# Mutating a minibinder against a Pseudomonas antitoxin

The starting design is a helical minibinder of 94 residues, set against an addiction module antitoxin from Pseudomonas.

Target sequence: MVDTELGLIAGKVDLRHFELLLEGTSIRAPALIEALREHLVDGLTASEAWTKHGVNMSQFSRRLDVIRAEHRRAATLSEFYPKR

Starting design: SLISIPEIIAQIEKYVAQQPNKKVYQKVADHMKRLFALLAEDGKIEFSKEEHRQVMLQIIEGAFQGLEAKEGTEDKVEAIFALIDKALAMIAAQ

Computed backbone of the complex, before any changes:
Amino acid sequence: MVDTELGLIAGKVDLRHFELLLEGTSIRAPALIEALREHLVDGLTASEAWTKHGVNMSQFSRRLDVIRAEHRRAATLSEFYPKR
Amino acid sequence: SLISIPEIIAQIEKYVAQQPNKKVYQKVADHMKRLFALLAEDGKIEFSKEEHRQVMLQIIEGAFQGLEAKEGTEDKVEAIFALIDKALAMIAAQ
């Protein structure tokens, strides 16, 4: 699971992937969602993203961890959904 | 002689493992590790730089000393988070 946890590399997350992960969370604040998207999908550094959107550093960090936890959950579940 | 990123993380975990109230101390440890990693990814903290390592160690010591002064109670964890956040926000603003 280590590789799948590291698979959320800032700037390299597909938009559809981000949207699906977000749906599995309770994150709803638009500014926070935009900051997370610009970090993970668009490649802004975390500090650039949270500063740009006026989002608190700790809230950004906690919500980023929530998305990464959802990613780990999804990666674990995928073991039960073989592609073939 | 220089402390690496795994050694700093290991020191945090070793300290927590020795505490009778491990769950509360682990919450504080996880908070610091998460923010250290985030700022390192952003280039605001470089674990190879002695000055940056000393600041991180000071934050670790201050957070755990503050938690010990409050007897490791869960009610005080948010106050310790605020102290950590304040210190790291100053670094992130550079």
């Amino acid at each position: 699971m280590v590789d799948t946890e590291l698979g959320l590399i800032a700037g390299k997350v597909d938009l559809r992937h981000f949207e699906l992960l977000l749906e599995g969370t309770s994150i709803r604040a638009p500014a926070l969602i935009e900051a997370l998207r610009e970090h993970l999908v668009d490649g802004l550094t975390a500090s650039e993203a949270w500063t740009k959107h006026g989002v608190n550093m700790s809230q950004f960090s906690r919500r980023l961890d929530v998305i990464r936890a959802e990613h780990r959950r999804a990666a674990t579940l995928s073991e039960f959904y073989p592609k073939r | 002689s220089l402390i690496s990123i795994p050694e700093i993380i290991a020191q945090i975990e070793k300290y927590v493992a020795q505490q009778p109230n491990k769950k509360v101390y682990q919450k504080v440890a996880d908070h610091m590790k998460r923010l250290f990693a985030l700022l390192a990814e952003d280039g605001k903290i470089e674990f190879s730089k002695e000055e940056h390592r000393q600041v991180m160690l000071q934050i670790i010591e201050g957070a755990f000393q503050g938690l010990e002064a409050k007897e490791g109670t869960e009610d005080k964890v948010e106050a310790i988070f605020a102290l950590i956040d304040k210190a790291l926000a100053m670094i992130a603003a550079q």

The binder leans on its second helix. Its Leu35 rests on target Met57, and its Leu38 on target Ala46, Trp50 and Ser61. Binder Arg34 and Glu41 form salt bridges with target Asp65 and Arg68, respectively, while binder Asp42 hydrogen-bonds to target Ala46 and Ser47. From helix 4, binder Asp85 hydrogen-bonds to target Ser58.

All structures and effects on binding described here are computed, not measured. Each mutant is made from the current lead, the best design so far, and compared with it.

## Mutant 1

What does Ile45 to Thr, in a binder loop, do to the starting design?

Result: Predicted binding is greatly improved, and this becomes the current lead. Neither side chain holds a steady contact with the target, but the pose shifts. Binder Leu35 gains packing on target Ser58 and Ser61, and binder Leu38 on target Leu64. Binder Arg34 loses target Ser61, and binder Asp42 loses target Ala46. The benefit may be indirect, through better seating of the leucines.

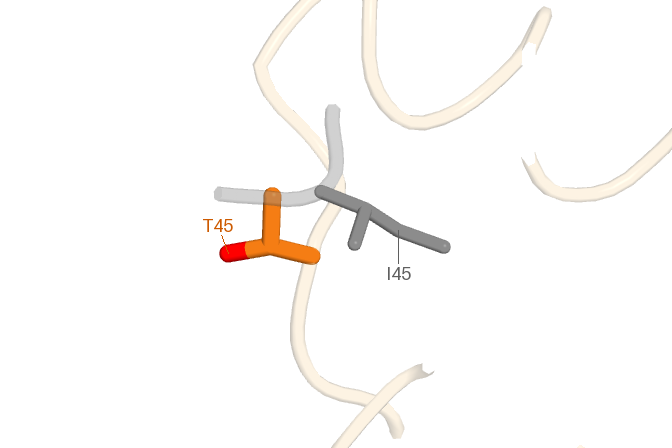
Ile45 to Thr, with the old side chain gray and the new one orange; target residues, blue in the close-ups, are too distant to appear here. Each close-up shows one of several predicted models, with close polar atoms joined by dashes; the discussion ignores those that don't recur across predictions.

## Mutant 2

How does Leu35 to Pro, in binder helix 2, fare?

Result: It ranks far worse. Leucine lies against target Trp50, Met57, Ser58 and Ser61, whereas the mutant cannot be placed with confidence. Proline probably gives up that packing and may also distort the helix.

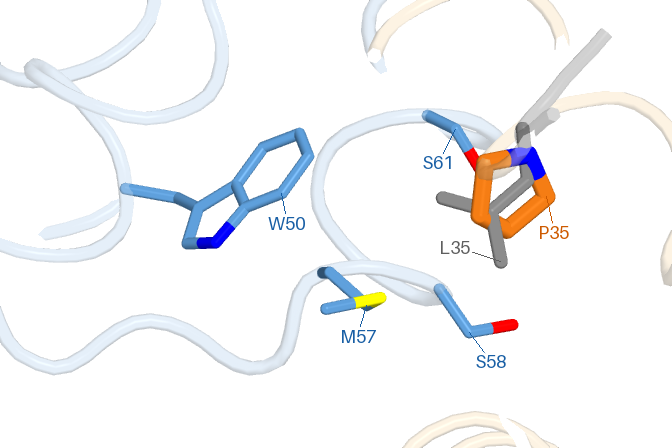
Leu35 to Pro, with target Trp50, Met57, Ser58 and Ser61.

## Mutant 3

What follows from Ile59 to Phe in binder helix 3?

Result: The modelled interface deteriorates. Isoleucine fits against target Ser58, while the ring only grazes target Ser58 and Arg62. Binder Asp42 regains target Ala46, but that apparently does not offset the poorer fit.

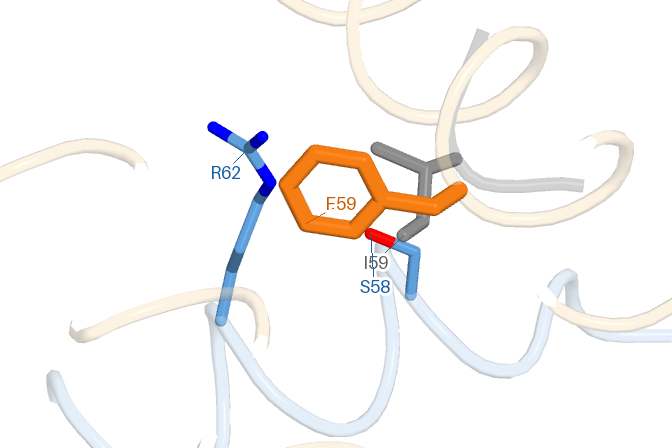
Ile59 to Phe, beside target Ser58 and Arg62.

## Mutant 4

Does Thr73 to Gly, in a binder loop, help or hurt?

Result: Predicted binding is sharply reduced. Threonine merely brushes target Arg62, and glycine makes no lasting contact. So small a loss hardly explains the outcome, though glycine may loosen the loop.

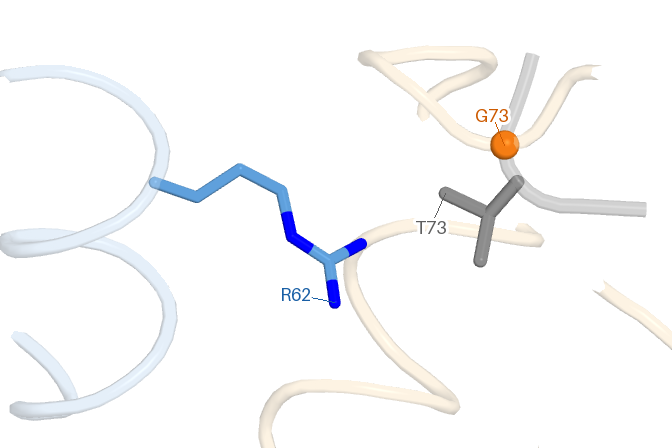
Thr73 to Gly, with target Arg62.

## Mutant 5

Where does Leu38 to Lys, in binder helix 2, rank?

Result: Far below the current lead. Leucine nestles among target Ala46, Trp50, Phe60, Ser61 and Leu64, and with lysine no reliable pose emerges. Burying a charge in this largely nonpolar patch is probably too costly.

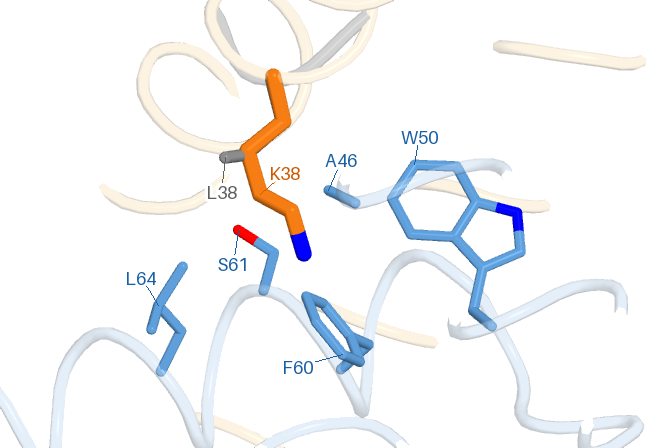
Leu38 to Lys, laid onto the earlier pose, with target Ala46, Trp50, Phe60, Ser61 and Leu64.

## Mutant 6

What is the effect of Leu35 to Thr in binder helix 2?

Result: The mutant underperforms badly in silico, and its placement is uncertain. Threonine is shorter, more polar and branched near the backbone, so it likely cannot reproduce leucine's fit against target Trp50 and Met57.

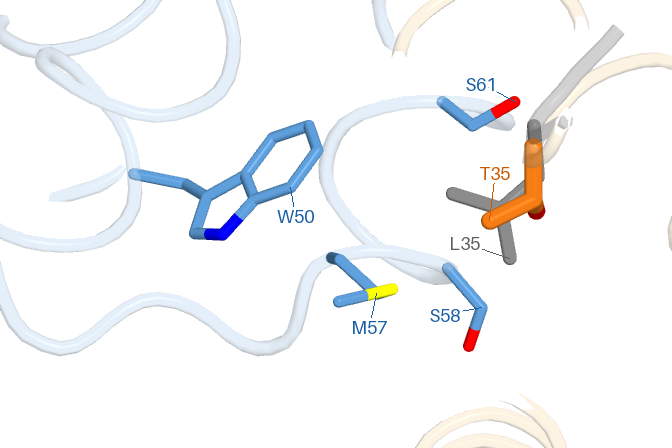
Leu35 to Thr, with target Trp50, Met57, Ser58 and Ser61.

## Mutant 7

How does Gln65 to Arg, in binder helix 3, compare with the current lead?

Result: It ranks worse. Both side chains lie against target Gln59, so the contacts leave the drop unexplained. A neutral residue may suit this spot better than a charged one.

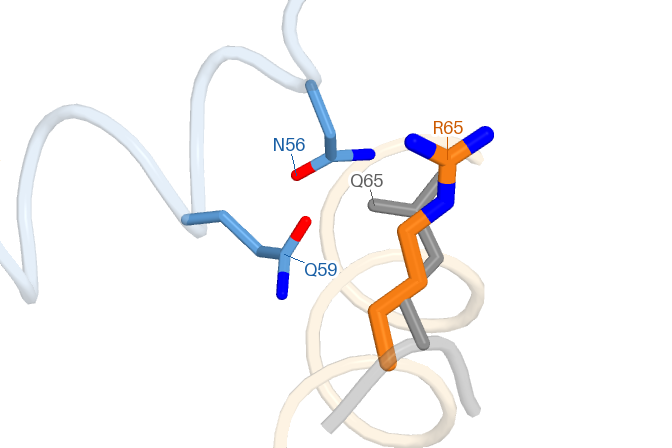
Gln65 to Arg, near target Asn56 and Gln59.

## Mutant 8

What happens with His31 to Lys in binder helix 2?

Result: Predicted binding is reduced. Histidine lightly touches target Ser61, Arg62 and Asp65, while lysine skims only Arg62. Binder Asp42 recovers target Ala46, but a full positive charge beside the target's arginine may be unfavorable.

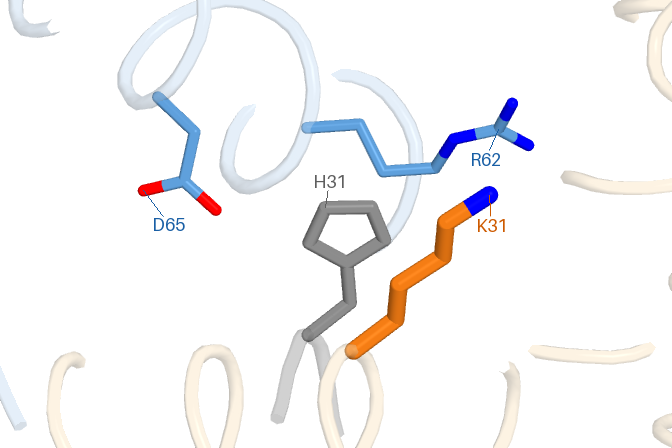
His31 to Lys, with target Arg62 and Asp65.

## Mutant 9

How does the design respond to Leu35 to Phe in binder helix 2?

Result: The modelled interface deteriorates severely. Leucine's packing around target Trp50 and Met57 gives way to an unreliable pose. Since phenylalanine is also hydrophobic, the site appears to select for size and shape as well.

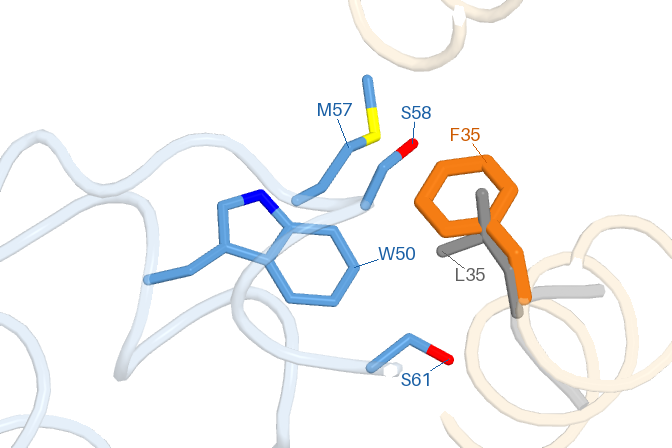
Leu35 to Phe, with target Trp50, Met57, Ser58 and Ser61.

## Mutant 10

What comes of Asp42 to Leu in binder helix 2?

Result: It ranks far worse. Aspartate packs against and hydrogen-bonds to target Thr45 and Ser47, while the mutant has no dependable pose. A carboxylate suits the hydroxyls and exposed backbone amides where a target helix begins, so leucine probably removes a polar anchor.

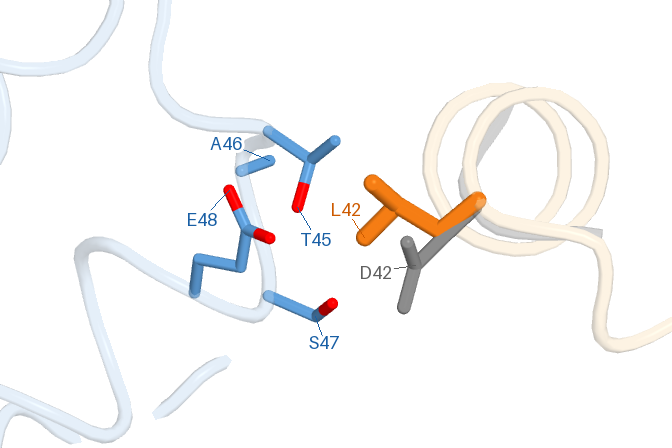
Asp42 to Leu, laid onto the earlier pose, with target Thr45, Ala46, Ser47 and Glu48.

## Mutant 11

What do Arg53 to Lys and Gln58 to Glu, both in binder helix 3, do together?

Result: The pair underperforms in silico. Position 53 has no stable target contact before or after. Glutamate keeps glutamine's hydrogen bonds to target Asn56 and its packing on target Met57. The contacts offer no explanation, and neither mutation can be blamed alone.

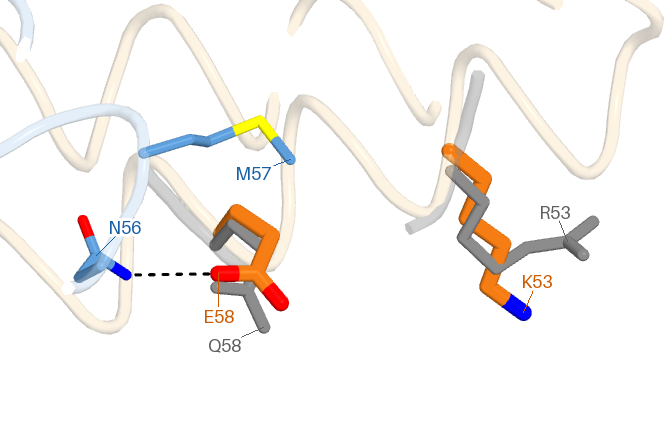
Gln58 to Glu and Arg53 to Lys, with target Asn56 and Met57.

## Mutant 12

How does Leu39 to Phe in binder helix 2 fare alongside Ile59 to Phe in helix 3?

Result: Predicted binding is reduced. Binder Phe39 keeps target Trp50 and adds target Met57, and binder Asp42 regains target Ala46. However, binder Leu35 loses target Ser58 and Ser61, and binder Phe59 again sits only loosely by target Ser58 and Arg62. Ile59 to Phe ranks worse by itself, so the effect of Phe39 is unclear.

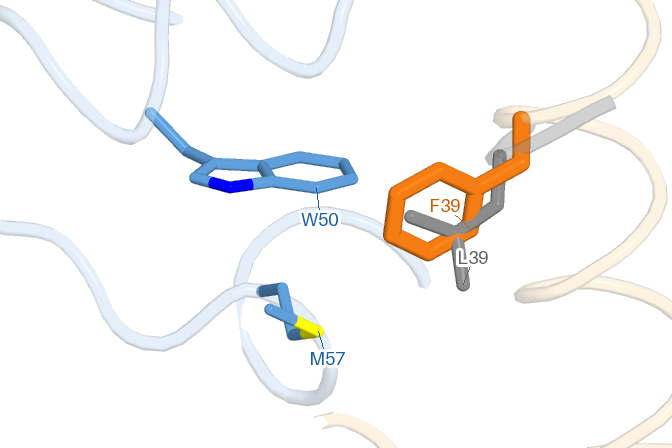
Leu39 to Phe, with target Trp50 and Met57.

## Mutant 13

Does Gly62 to Tyr, in binder helix 3, help or hurt?

Result: The mutant ranks worse. Glycine just reaches target Asn56 and Gln59, whereas tyrosine spreads over target Ser58, Gln59 and Arg62. Binder Gln58 gains a hydrogen bond to the backbone of target Met57, and binder Asp42 recovers target Ala46. These gains do not account for the decline; perhaps the ring crowds a polar surface.

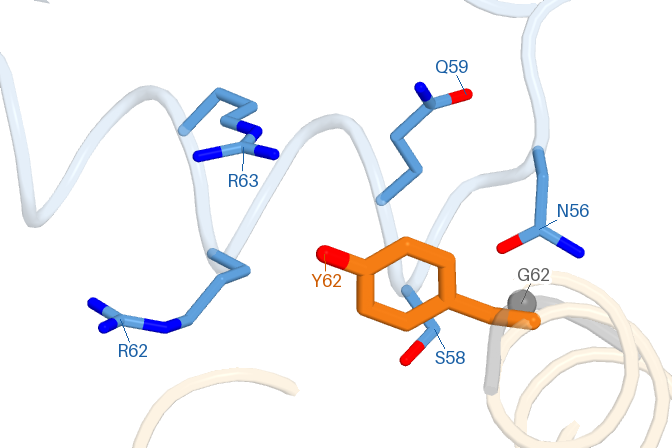
Gly62 to Tyr, with target Asn56, Ser58, Gln59, Arg62 and Arg63.

## Mutant 14

Where does Leu35 to Gln, in binder helix 2, leave the design?

Result: Predicted binding is greatly reduced, with no trustworthy pose. A polar amide is presumably a poor substitute for leucine against target Trp50 and Met57. Together with proline, threonine and phenylalanine, it suggests a need for both leucine's shape and its nonpolar character.

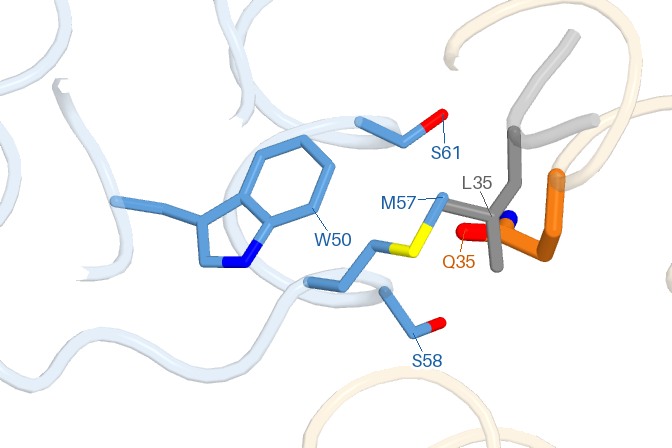
Leu35 to Gln, with target Trp50, Met57, Ser58 and Ser61.

## Mutant 15

What is the effect of Gln65 to Glu in binder helix 3?

Result: The modelled interface deteriorates. Glutamine's packing on target Gln59 fades to glancing contact with target Asn56 and Gln59. As arginine also ranks worse here, the neutral amide seems preferable to either charge.

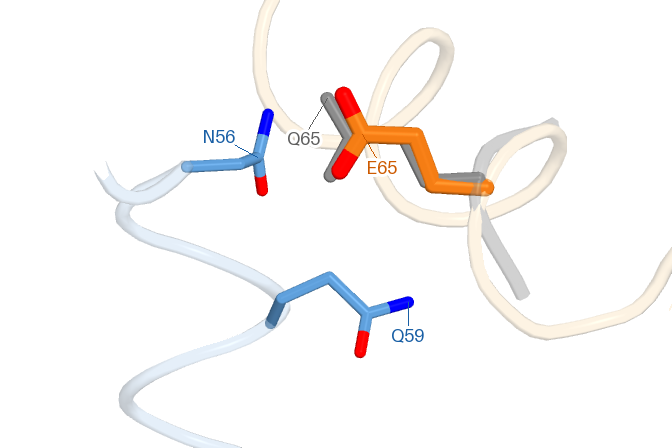
Gln65 to Glu, near target Asn56 and Gln59.

## Mutant 16

What follows from Ala79 to Phe with Ile80 to Glu, both in binder helix 4?

Result: The pair outperforms the current lead in silico and is carried forward. Neither original residue steadily contacts the target. Now Phe79 lies against target Arg62, and Glu80 forms a salt bridge with it. Arginine's flat, positive head suits both a ring and a carboxylate, which plausibly explains the gain, though the credit cannot be divided. Binder Asp42 also regains its hydrogen bond to the backbone of target Ala46.

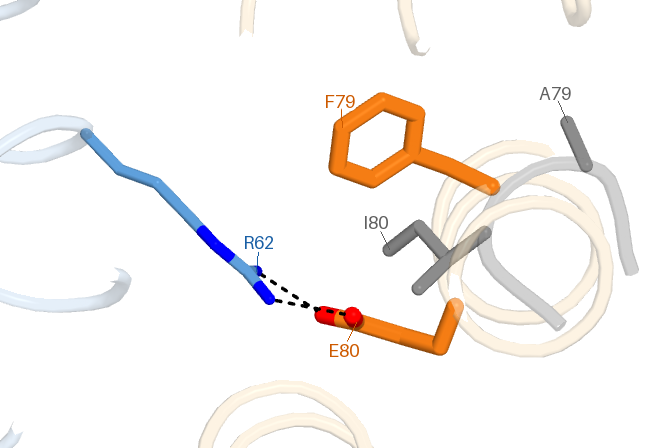
Ala79 to Phe and Ile80 to Glu, with target Arg62 and the old binder laid onto the new pose.

## Mutant 17

How does Leu39 to Lys, in binder helix 2, compare with the current lead?

Result: It ranks far worse. Leucine rests on target Trp50, while lysine only grazes target Ser47, Trp50 and Met57. The likely cost is trading nonpolar cover of the tryptophan for a charge.

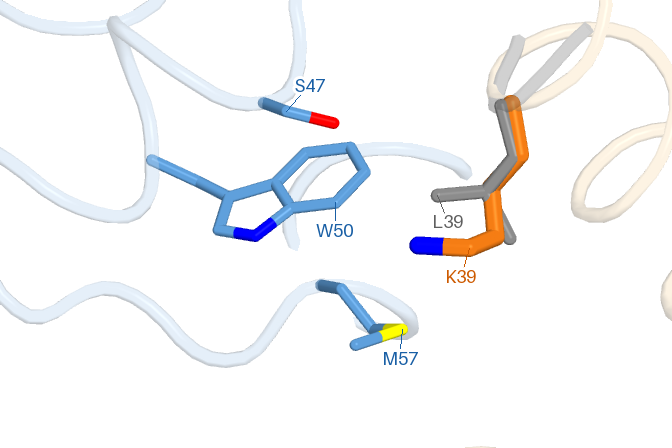
Leu39 to Lys, with target Ser47, Trp50 and Met57.

## What this target wants from a binder

The best design is mutant 16, carrying Ile45 to Thr, Ala79 to Phe and Ile80 to Glu. It ranks far better than the start, and its interface is predicted with confidence.

Final design: SLISIPEIIAQIEKYVAQQPNKKVYQKVADHMKRLFALLAEDGKTEFSKEEHRQVMLQIIEGAFQGLEAKEGTEDKVEFEFALIDKALAMIAAQ

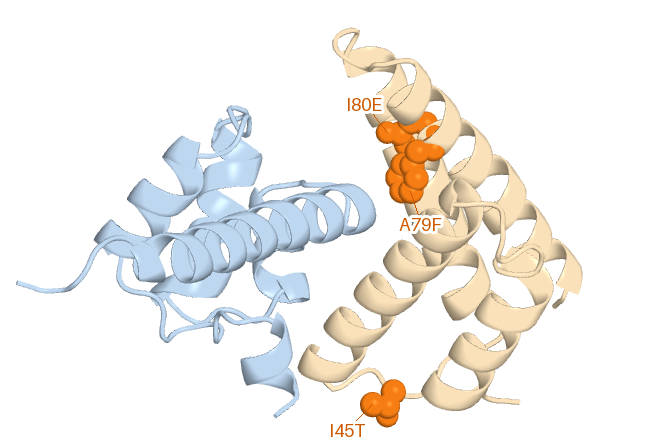
The final complex, with the target pale blue, the binder pale orange and side chains that differ from the start as orange spheres.

The predictions favor a nonpolar center on binder helix 2: Leu35 against target Met57 and Ser58, Leu38 in the patch around target Trp50, Phe60 and Leu64, and Leu39 on target Trp50. Polar anchors flank it, with binder Asp42 hydrogen-bonding to target Ala46 and Ser47, binder His31 to target Ser58, and binder Arg34 pairing with target Asp65.

On binder helix 3, Val55 and Gln58 cover target Met57, and Gln58 hydrogen-bonds to target Asn56. Binder Ile59, Gly62 and Gln65 are preferred to the replacements tried. The predictions also favor binder Phe79 and Glu80 together around target Arg62, and threonine at binder loop positions 45 and 73, despite little direct contact there.

In the binder, they argue against reshaping Leu35, putting lysine at 31, 38 or 39, making 42 nonpolar, adding rings at 59 or 62, charging 65, or placing glycine at 73.